Mutating a nanobody against the toxin RelE

The target is the addiction module toxin RelE from Bacteroidota: MVIITKTTIEKYARRHTVAAEPLNTWYATAKAADWGHFPDVRNTFKSADYVGNNRIVFNIKGNDFRLIALVLFSTRTMFILWFGTHAEYDKINKLVGAKNIEYED

The starting nanobody, numbered sequentially along its chain, is: EVQLVESGGGLVQPGGSLRLSCAASGRTSSILFMGWFRQAPGQEREFVALILKKRGYTDYSDSAKGRFTISRDNAKNTVYLQMNSLKPEDTGVYFCAAMEKKNLSELYWGQGTQVTVSS

Predicted structure:
């Protein structure tokens, strides 16, 4: 998959040092993957959850962290939209909705 | 909206070079990234390269790495794809694509430019 961007993953790893290795592992696995539809994502990441509007939620370091990505299967392209703790995810999902998160520079 | 116009395609021999251009017009200030995709006959459209407009971050497909270079001229709202060491497998229609910051569900597409690498 084309991932926009690796620099975003590096930023999140610096903010949450305990998640750095799991984030880098997630990135390497997703970068090497070739997903044509959501079932392919679930074959790679068993706990991946489709939340609507092309957004997929991934578990990072078990249930400790959530990563939200927008995935365009037709172009094998994905956007890293958001990363945080499980508690932070519950807040933003309740306030905004995971399917409504936009890409931020 | 955003309009994209590709140019620079053509016929080249294996090992040759081409430089593609994509000029953007319309709401260009809202563009998050621009990039190149290609499509061979009977195949799906595949990623080649991208560049973010703000930070100039670039990424390439495995087949493009080391041979292709994406660059930008923000004053002209134009991106370039320098293609070196061209192979017959690089033959196809090359499409410019752009994405707006506020609408990540859609790509704007150019009409495409033909690249033919004949052995």
């Amino acid at each position: 998959m084309v991932i926009i961007t690796k620099t975003t993953i590096e930023k999140y790893a610096r903010r949450h040092t305990v998640a750095a290795e799991p984030l880098n592992t997630w990135y390497a696995t997703a970068k090497a993957a070739d997903w044509g539809h959501f079932p392919d994502v679930r074959n790679t990441f068993k706990s991946a959850d489709y939340v609507g509007n092309n957004r997929i939620v991934f578990n990072i370091k078990g249930n400790d962290f959530r990563l939200i990505a927008l995935v365009l299967f037709s172009t094998r392209t994905m956007f890293i939209l958001w990363f945080g703790t499980h508690a932070e995810y519950d807040k933003i999902n309740k306030l905004v909705g995971a399917k409504n998160i936009e890409y931020e520079d | 909206e955003v309009q994209l116009v590709e140019s620079g395609g053509g016929l080249v021999q294996p090992g040759g070079s081409l430089r593609l251009s994509c000029a953007a017009s319309g709401r260009t200030s809202s563009i998050l990234f621009m990039g190149w995709f290609r499509q061979a006959p009977g195949q799906e459209r595949e990623f080649v390269a991208l560049i973010l407009k703000k930070r100039g971050y670039t990424d390439y497909s495995d087949s493009a790495k080391g041979r292709f270079t994406i660059s930008r001229d923000n004053a002209k709202n134009t991106v370039y794809l320098q293609m070196n060491s061209l192979k017959p497998e690089d033959t196809g229609v090359y499409f410019c694509a752009a994405m707006e910051k506020k609408n990540l569900s859609e790509l704007y597409w150019g009409q495409g430019t033909q690249v033919t690498v004949s052995s």

All structures and changes in binding described here come from computation, not from measurement.

Mutant 1. The starting design has no reliable pose, so no contacts can be assigned to its CDR3 residue K101. What does K101R do?

Result: The rank is essentially unchanged. Exchanging one positive side chain for another leaves the pose unresolved, and the start remains the running best.

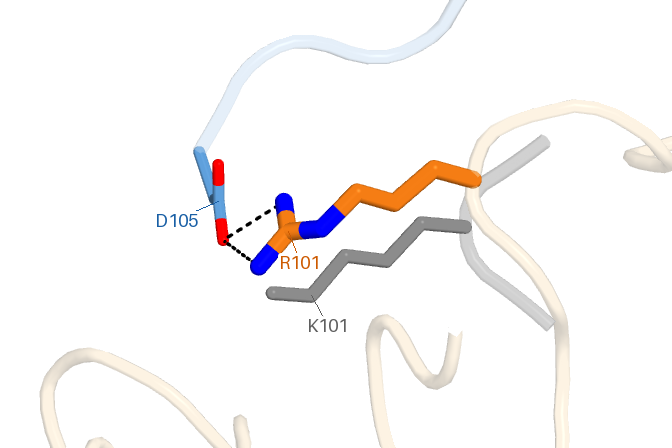
K101R near target D105, with the old side chain gray, the new one orange and target residues blue. Each close-up shows one of several predicted models, with close polar atoms joined by dashes; the discussion ignores those that don't recur across predictions.

Mutant 2. Binder L32 lies in CDR1 and L50 in CDR2, neither with known partners. How does L32M+L50I compare with the start?

Result: The two are about level by the score. These conservative hydrophobic exchanges yield no dependable pose and are not kept.

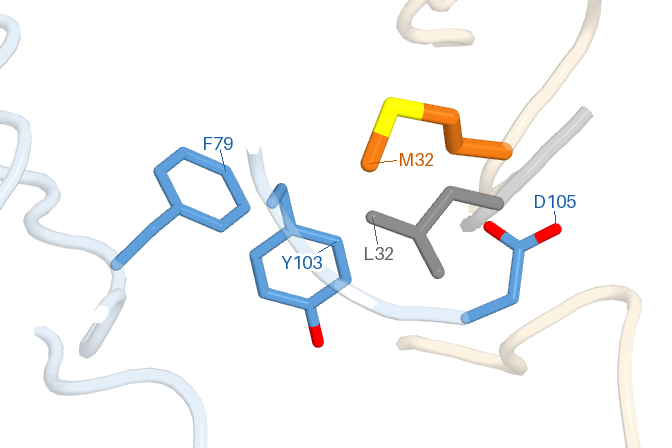
L32M with target F79, Y103 and D105.

Mutant 3. L32F+Y57L adds a ring to CDR1 and removes one from CDR2, still with no established contacts. What follows?

Result: Predicted affinity hardly moves. Without a settled pose, little can be learned about either position, and the start stays.

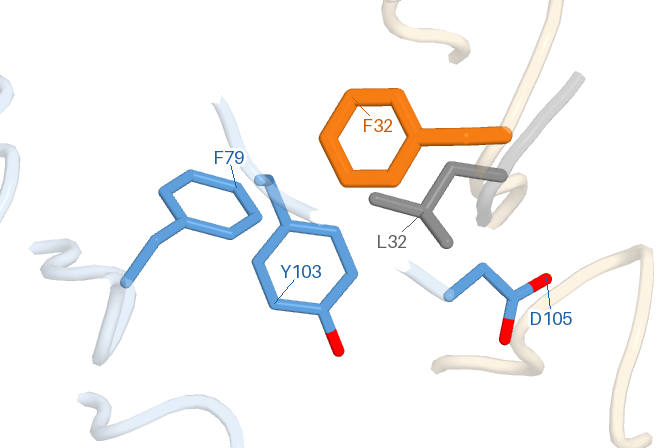
L32F with target F79, Y103 and D105.

Mutant 4. Binder R55, in CDR2, is long and positive, and its partners are likewise unknown. What is the effect of R55S?

Result: It is predicted to stabilize the complex and becomes the running best. A credible pose appears, in which S55 hydrogen-bonds to target D105 through both backbone and side chain. A small hydroxyl residue probably lets the loop approach D105 more closely than arginine allows.

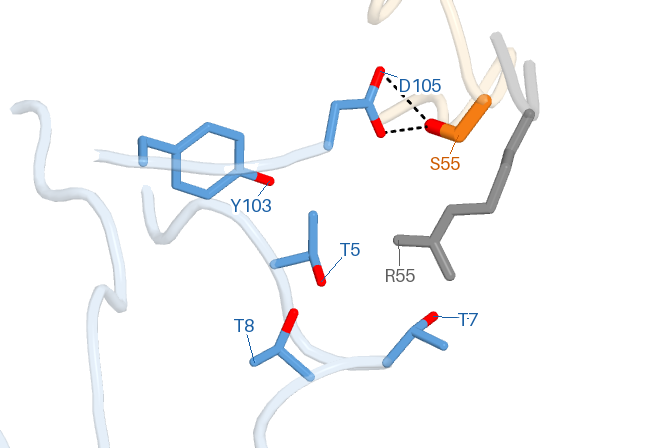
R55S with target T5, T7, T8, Y103 and D105.

Mutant 5. Binder M99, in CDR3, rests against L72 and F79 on the target's strands. How does M99V fare?

Result: It ranks higher and is carried forward. V99 retains only F79, but binder L104 now reaches F79 too, and binder S105 hydrogen-bonds to target N54. The shorter side chain may give the rest of CDR3 room to settle.

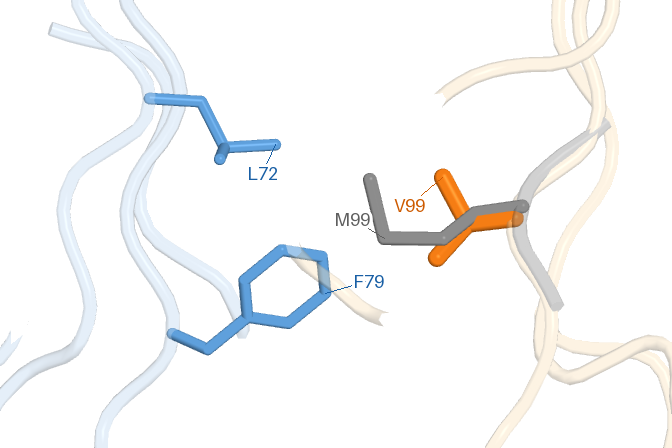
M99V with target L72 and F79.

Mutant 6. Binder L32 lies against target F79 and Y103, and binder L52 against target I4. What happens with L32Q+L52I?

Result: The mutant is inferior by the score and is dropped. The pose becomes uncertain. A polar amide may suit the two aromatic rings poorly, or isoleucine's branching may fit badly at 52; the pair cannot separate these explanations.

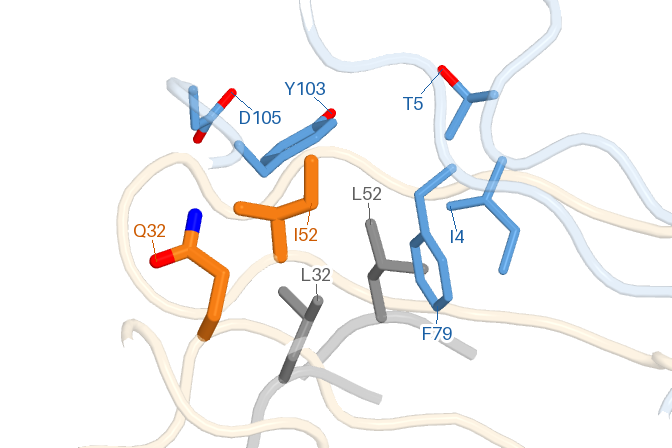
L32Q+L52I with target I4, T5, F79, Y103 and D105.

Mutant 7. In CDR2, binder Y57 leans on target T5. What does Y57N do?

Result: Predicted affinity falls sharply, and the running best stands. No reliable pose remains. Asparagine is small and polar, and probably cannot replace the broad surface that tyrosine offers this part of the target.

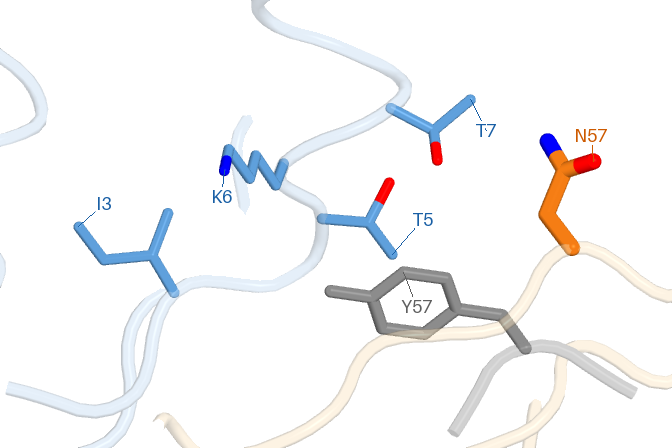
Y57N with target I3, T5, K6 and T7.

Mutant 8. Binder F33, in CDR1, contacts target I4 and F79, while binder Y57 contacts T5. How does F33Y+Y57F, which adds one hydroxyl and removes another, compare?

Result: It ranks far lower and is discarded. The model again cannot place the binder. A hydroxyl at 33 may be unwelcome among hydrophobic neighbors, the one at 57 may be needed, or both.

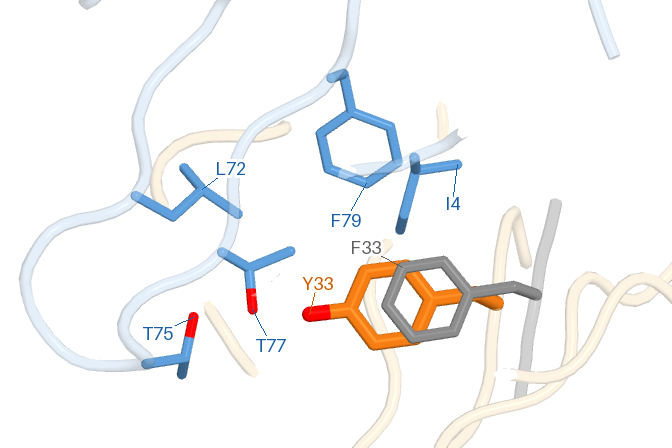
F33Y with target I4, L72, T75, T77 and F79.

Mutant 9. Binder K54, in CDR2, lies alongside target D105. What comes of K54N?

Result: Predicted binding is about the same, so K54 stays. The asparagine hydrogen-bonds to D105, apparently a fair exchange for lysine's packing. A positive charge does not seem essential here.

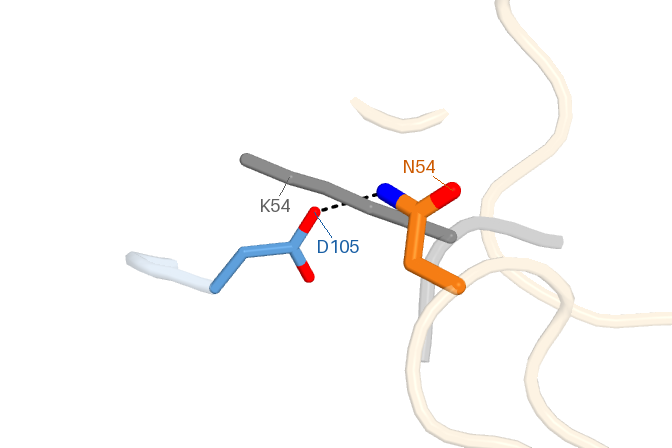
K54N with target D105.

Mutant 10. Binder E106, in CDR3, has no persistent contact with the target. What does the charge reversal E106K do?

Result: It is predicted to improve binding and becomes the running best. K106 has no lasting partner either, though binder L52 gains contact with target T5 and binder Y57 with target K6. The effect seems indirect, and the contacts do not reveal its cause.

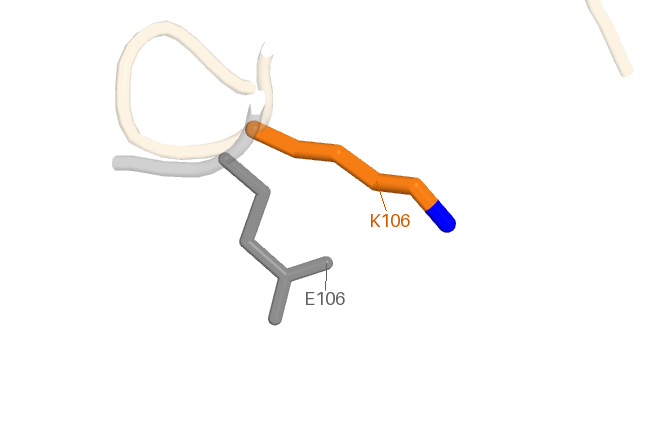
E106K, with no target residue close enough to draw.

Mutant 11. Binder L32 now meets target F79, Y103 and D105. How does L32V fare?

Result: The rank holds roughly steady, and the mutation is not adopted. V32 only grazes Y103 and D105, and binder Y57 loses target K6, while binder L107 gains target L72. Losses and gains may cancel.

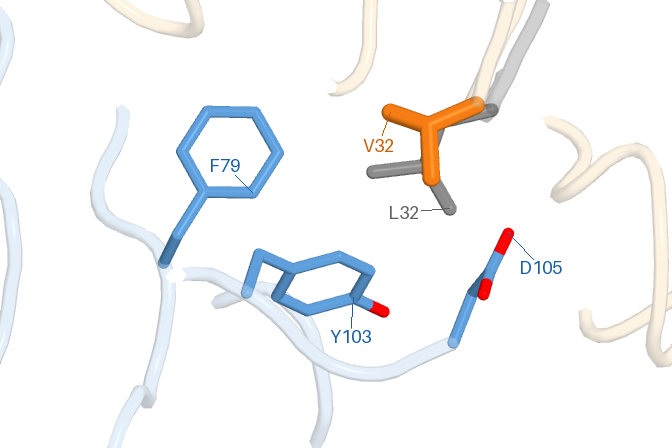
L32V with target F79, Y103 and D105.

Mutant 12. Binder Y57 covers target T5 and K6 and hydrogen-bonds to the K6 backbone; binder K101 just brushes target D105. What is predicted for Y57R+K101R?

Result: The pair is predicted to destabilize the complex and is set aside. R57 sits near the like charge of target K11, and R101 scarcely reaches target E102. Binder S55 gains a backbone hydrogen bond to D105, but binder L32 loses F79, L52 loses T5, and D59 loses a salt bridge to target K31. Repulsion and lost tyrosine contacts are plausible causes, though R101 may contribute.

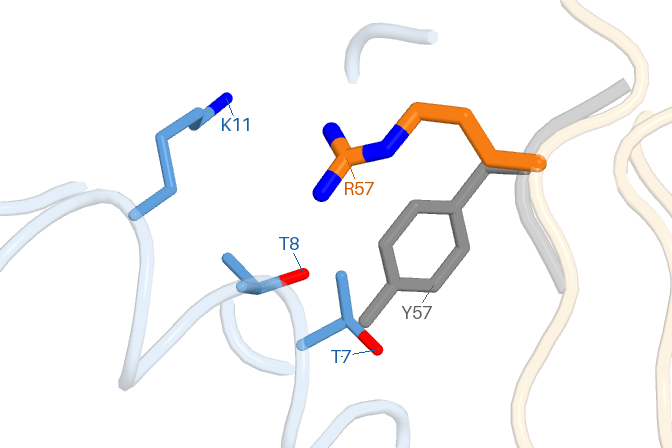
Y57R with target T7, T8 and K11, the old binder laid onto the new pose.

Mutant 13. Binder L32 contacts target F79, Y103 and D105, while L107, in CDR3, lightly touches target L72 and T75. What does L32F+L107A do?

Result: Predicted affinity rises greatly, making this the running best. The pose shifts: F32 sits against F79 and Y103, A107 skims target S74 and T75, and binder F33 trades target I4 for L72, T75 and T77. Binder L52 loses T5, and Y57 its hydrogen bond to K6. Aromatic packing at 32 and reduced bulk at 107 may together allow a better seat. Neither is isolated, and L32F brought no gain in mutant 3, paired differently and lacking a pose.

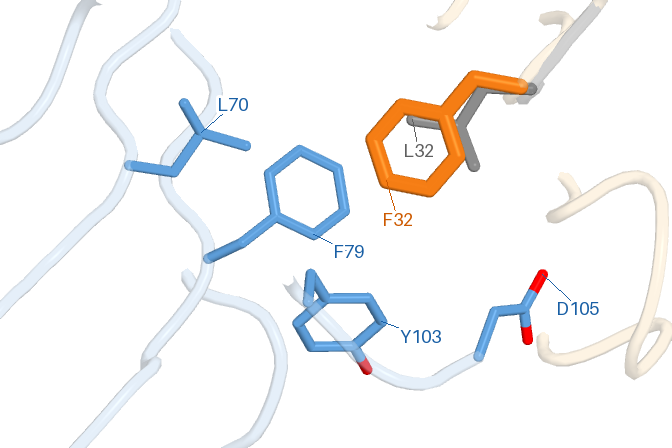
L32F with target L70, F79, Y103 and D105, the old binder laid onto the new pose.

Mutant 14. Binder D59, in CDR2, is in faint contact with target V2, I3 and I4. What is the effect of D59S?

Result: The two designs are comparable by the score, and D59 is retained. S59 skirts V2 and I4, suggesting that this position contributes little in the present pose.

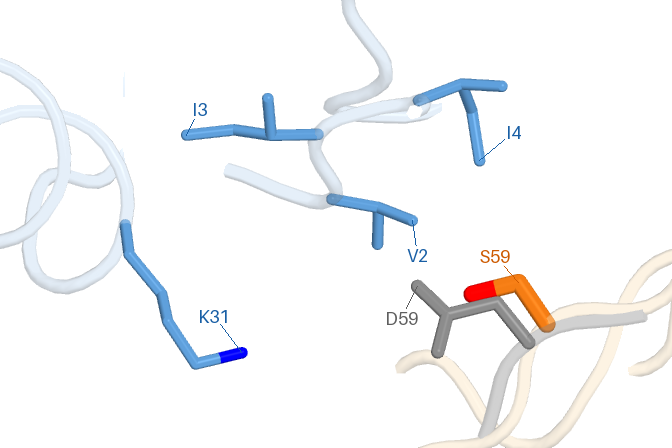
D59S with target V2, I3, I4 and K31.

Mutant 15. Binder L52 now nestles against target F79, Y103 and D105, while D59 remains at the fringe of V2, I3 and I4. How does L52H+D59T compare?

Result: It is far inferior by the score and is not kept. The pose is no longer trustworthy. Since 59 tolerates serine, suspicion falls on the polar, rigid histidine in leucine's largely aromatic niche, although threonine is not tested alone.

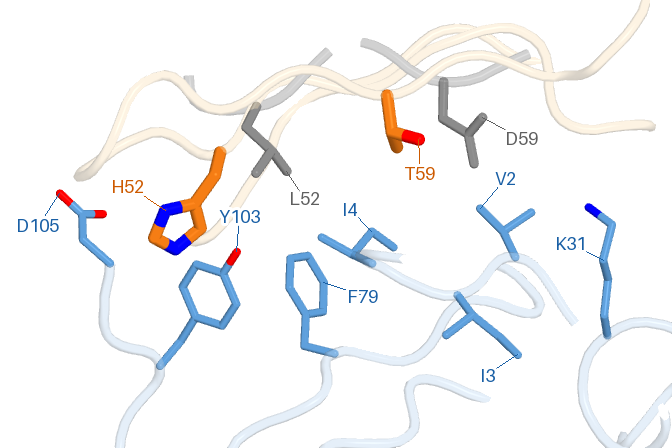
L52H+D59T with target V2, I3, I4, K31, F79, Y103 and D105.

Mutant 16. Binder F32 contacts target F79 and Y103, and binder F33 spans target L72, T75, T77 and F79. What happens with F32E+F33S?

Result: It is predicted to impair binding severely, so both phenylalanines stay. In a shifted pose, E32 keeps Y103 but approaches the negative D105, and S33 hardly reaches F79. Binder L52 loses F79 and D105, and K54 its backbone hydrogen bond to D105. New contacts from binder E44, L50 and L52 to target R76, V2 and I4, respectively, do not compensate. Lost hydrophobic packing and charge repulsion probably both matter.

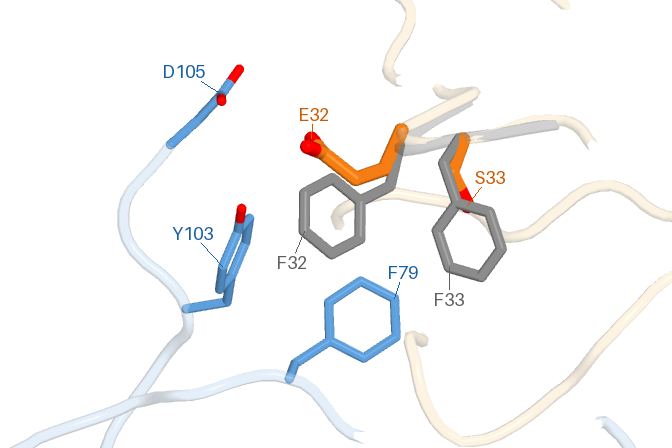
F32E+F33S with target F79, Y103 and D105, the old binder laid onto the new pose.

Mutant 17. Binder K54 lies against target D105 and hydrogen-bonds to it through the backbone; L104, in CDR3, contacts target L70 and L72. What does K54R+L104Y do?

Result: It is superior by the score and is adopted. R54 preserves lysine's contacts. Y104 keeps L70 and L72, adds target N54 and hydrogen-bonds to target E102, while binder V99 gains L72 and W109 gains T75. Tyrosine plausibly suits a hydrophobic patch with a polar rim, but the credit cannot be divided between the mutations.

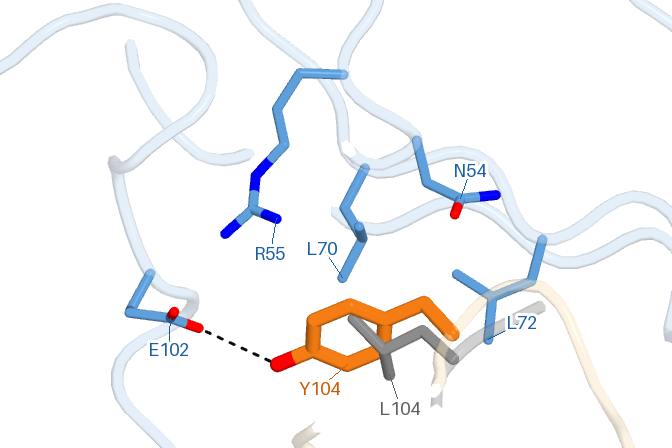
L104Y with target N54, R55, L70, L72 and E102.

Mutant 17 is the best design overall, ranking far above the start with a confidently modelled interface. It carries L32F+K54R+R55S+M99V+L104Y+E106K+L107A: EVQLVESGGGLVQPGGSLRLSCAASGRTSSIFFMGWFRQAPGQEREFVALILKRSGYTDYSDSAKGRFTISRDNAKNTVYLQMNSLKPEDTGVYFCAAVEKKNYSKAYWGQGTQVTVSS

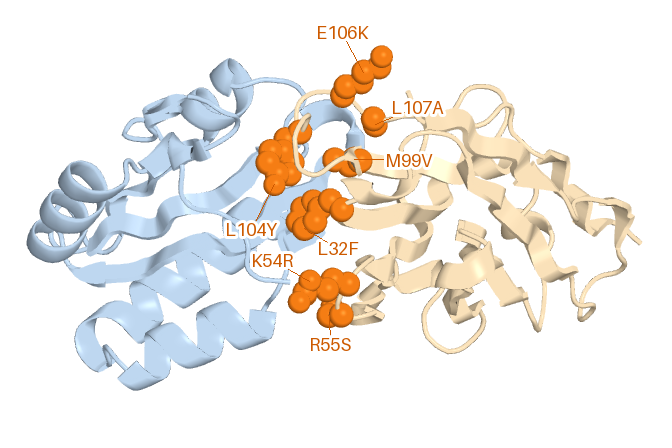
The final complex, with the target pale blue, the binder pale orange and side chains that differ from the start as orange spheres.

The predictions favor hydrophobic coverage of target L70, L72, F79 and Y103. Binder F32 and F33 supply aromatic rings, L52 and V99 aliphatic packing, and Y104 a ring whose hydroxyl can reach target E102. Framework F37 and W109 cover target T75, while binder F47, L50 and Y57 line target V2, I4 and T5. Target D105 is the polar anchor, held by a small hydroxyl side chain at binder 55 and the backbones of 54 and 55. Lysine at 106 is favored for unclear reasons, and alanine at 107 as part of a pair.

The predictions argue against replacing binder Y57 and, on evidence from paired mutations, against added polarity at 32, 33 or 52. They also suggest keeping negative charge at 32 away from target D105, and positive charge at 57 away from target K11.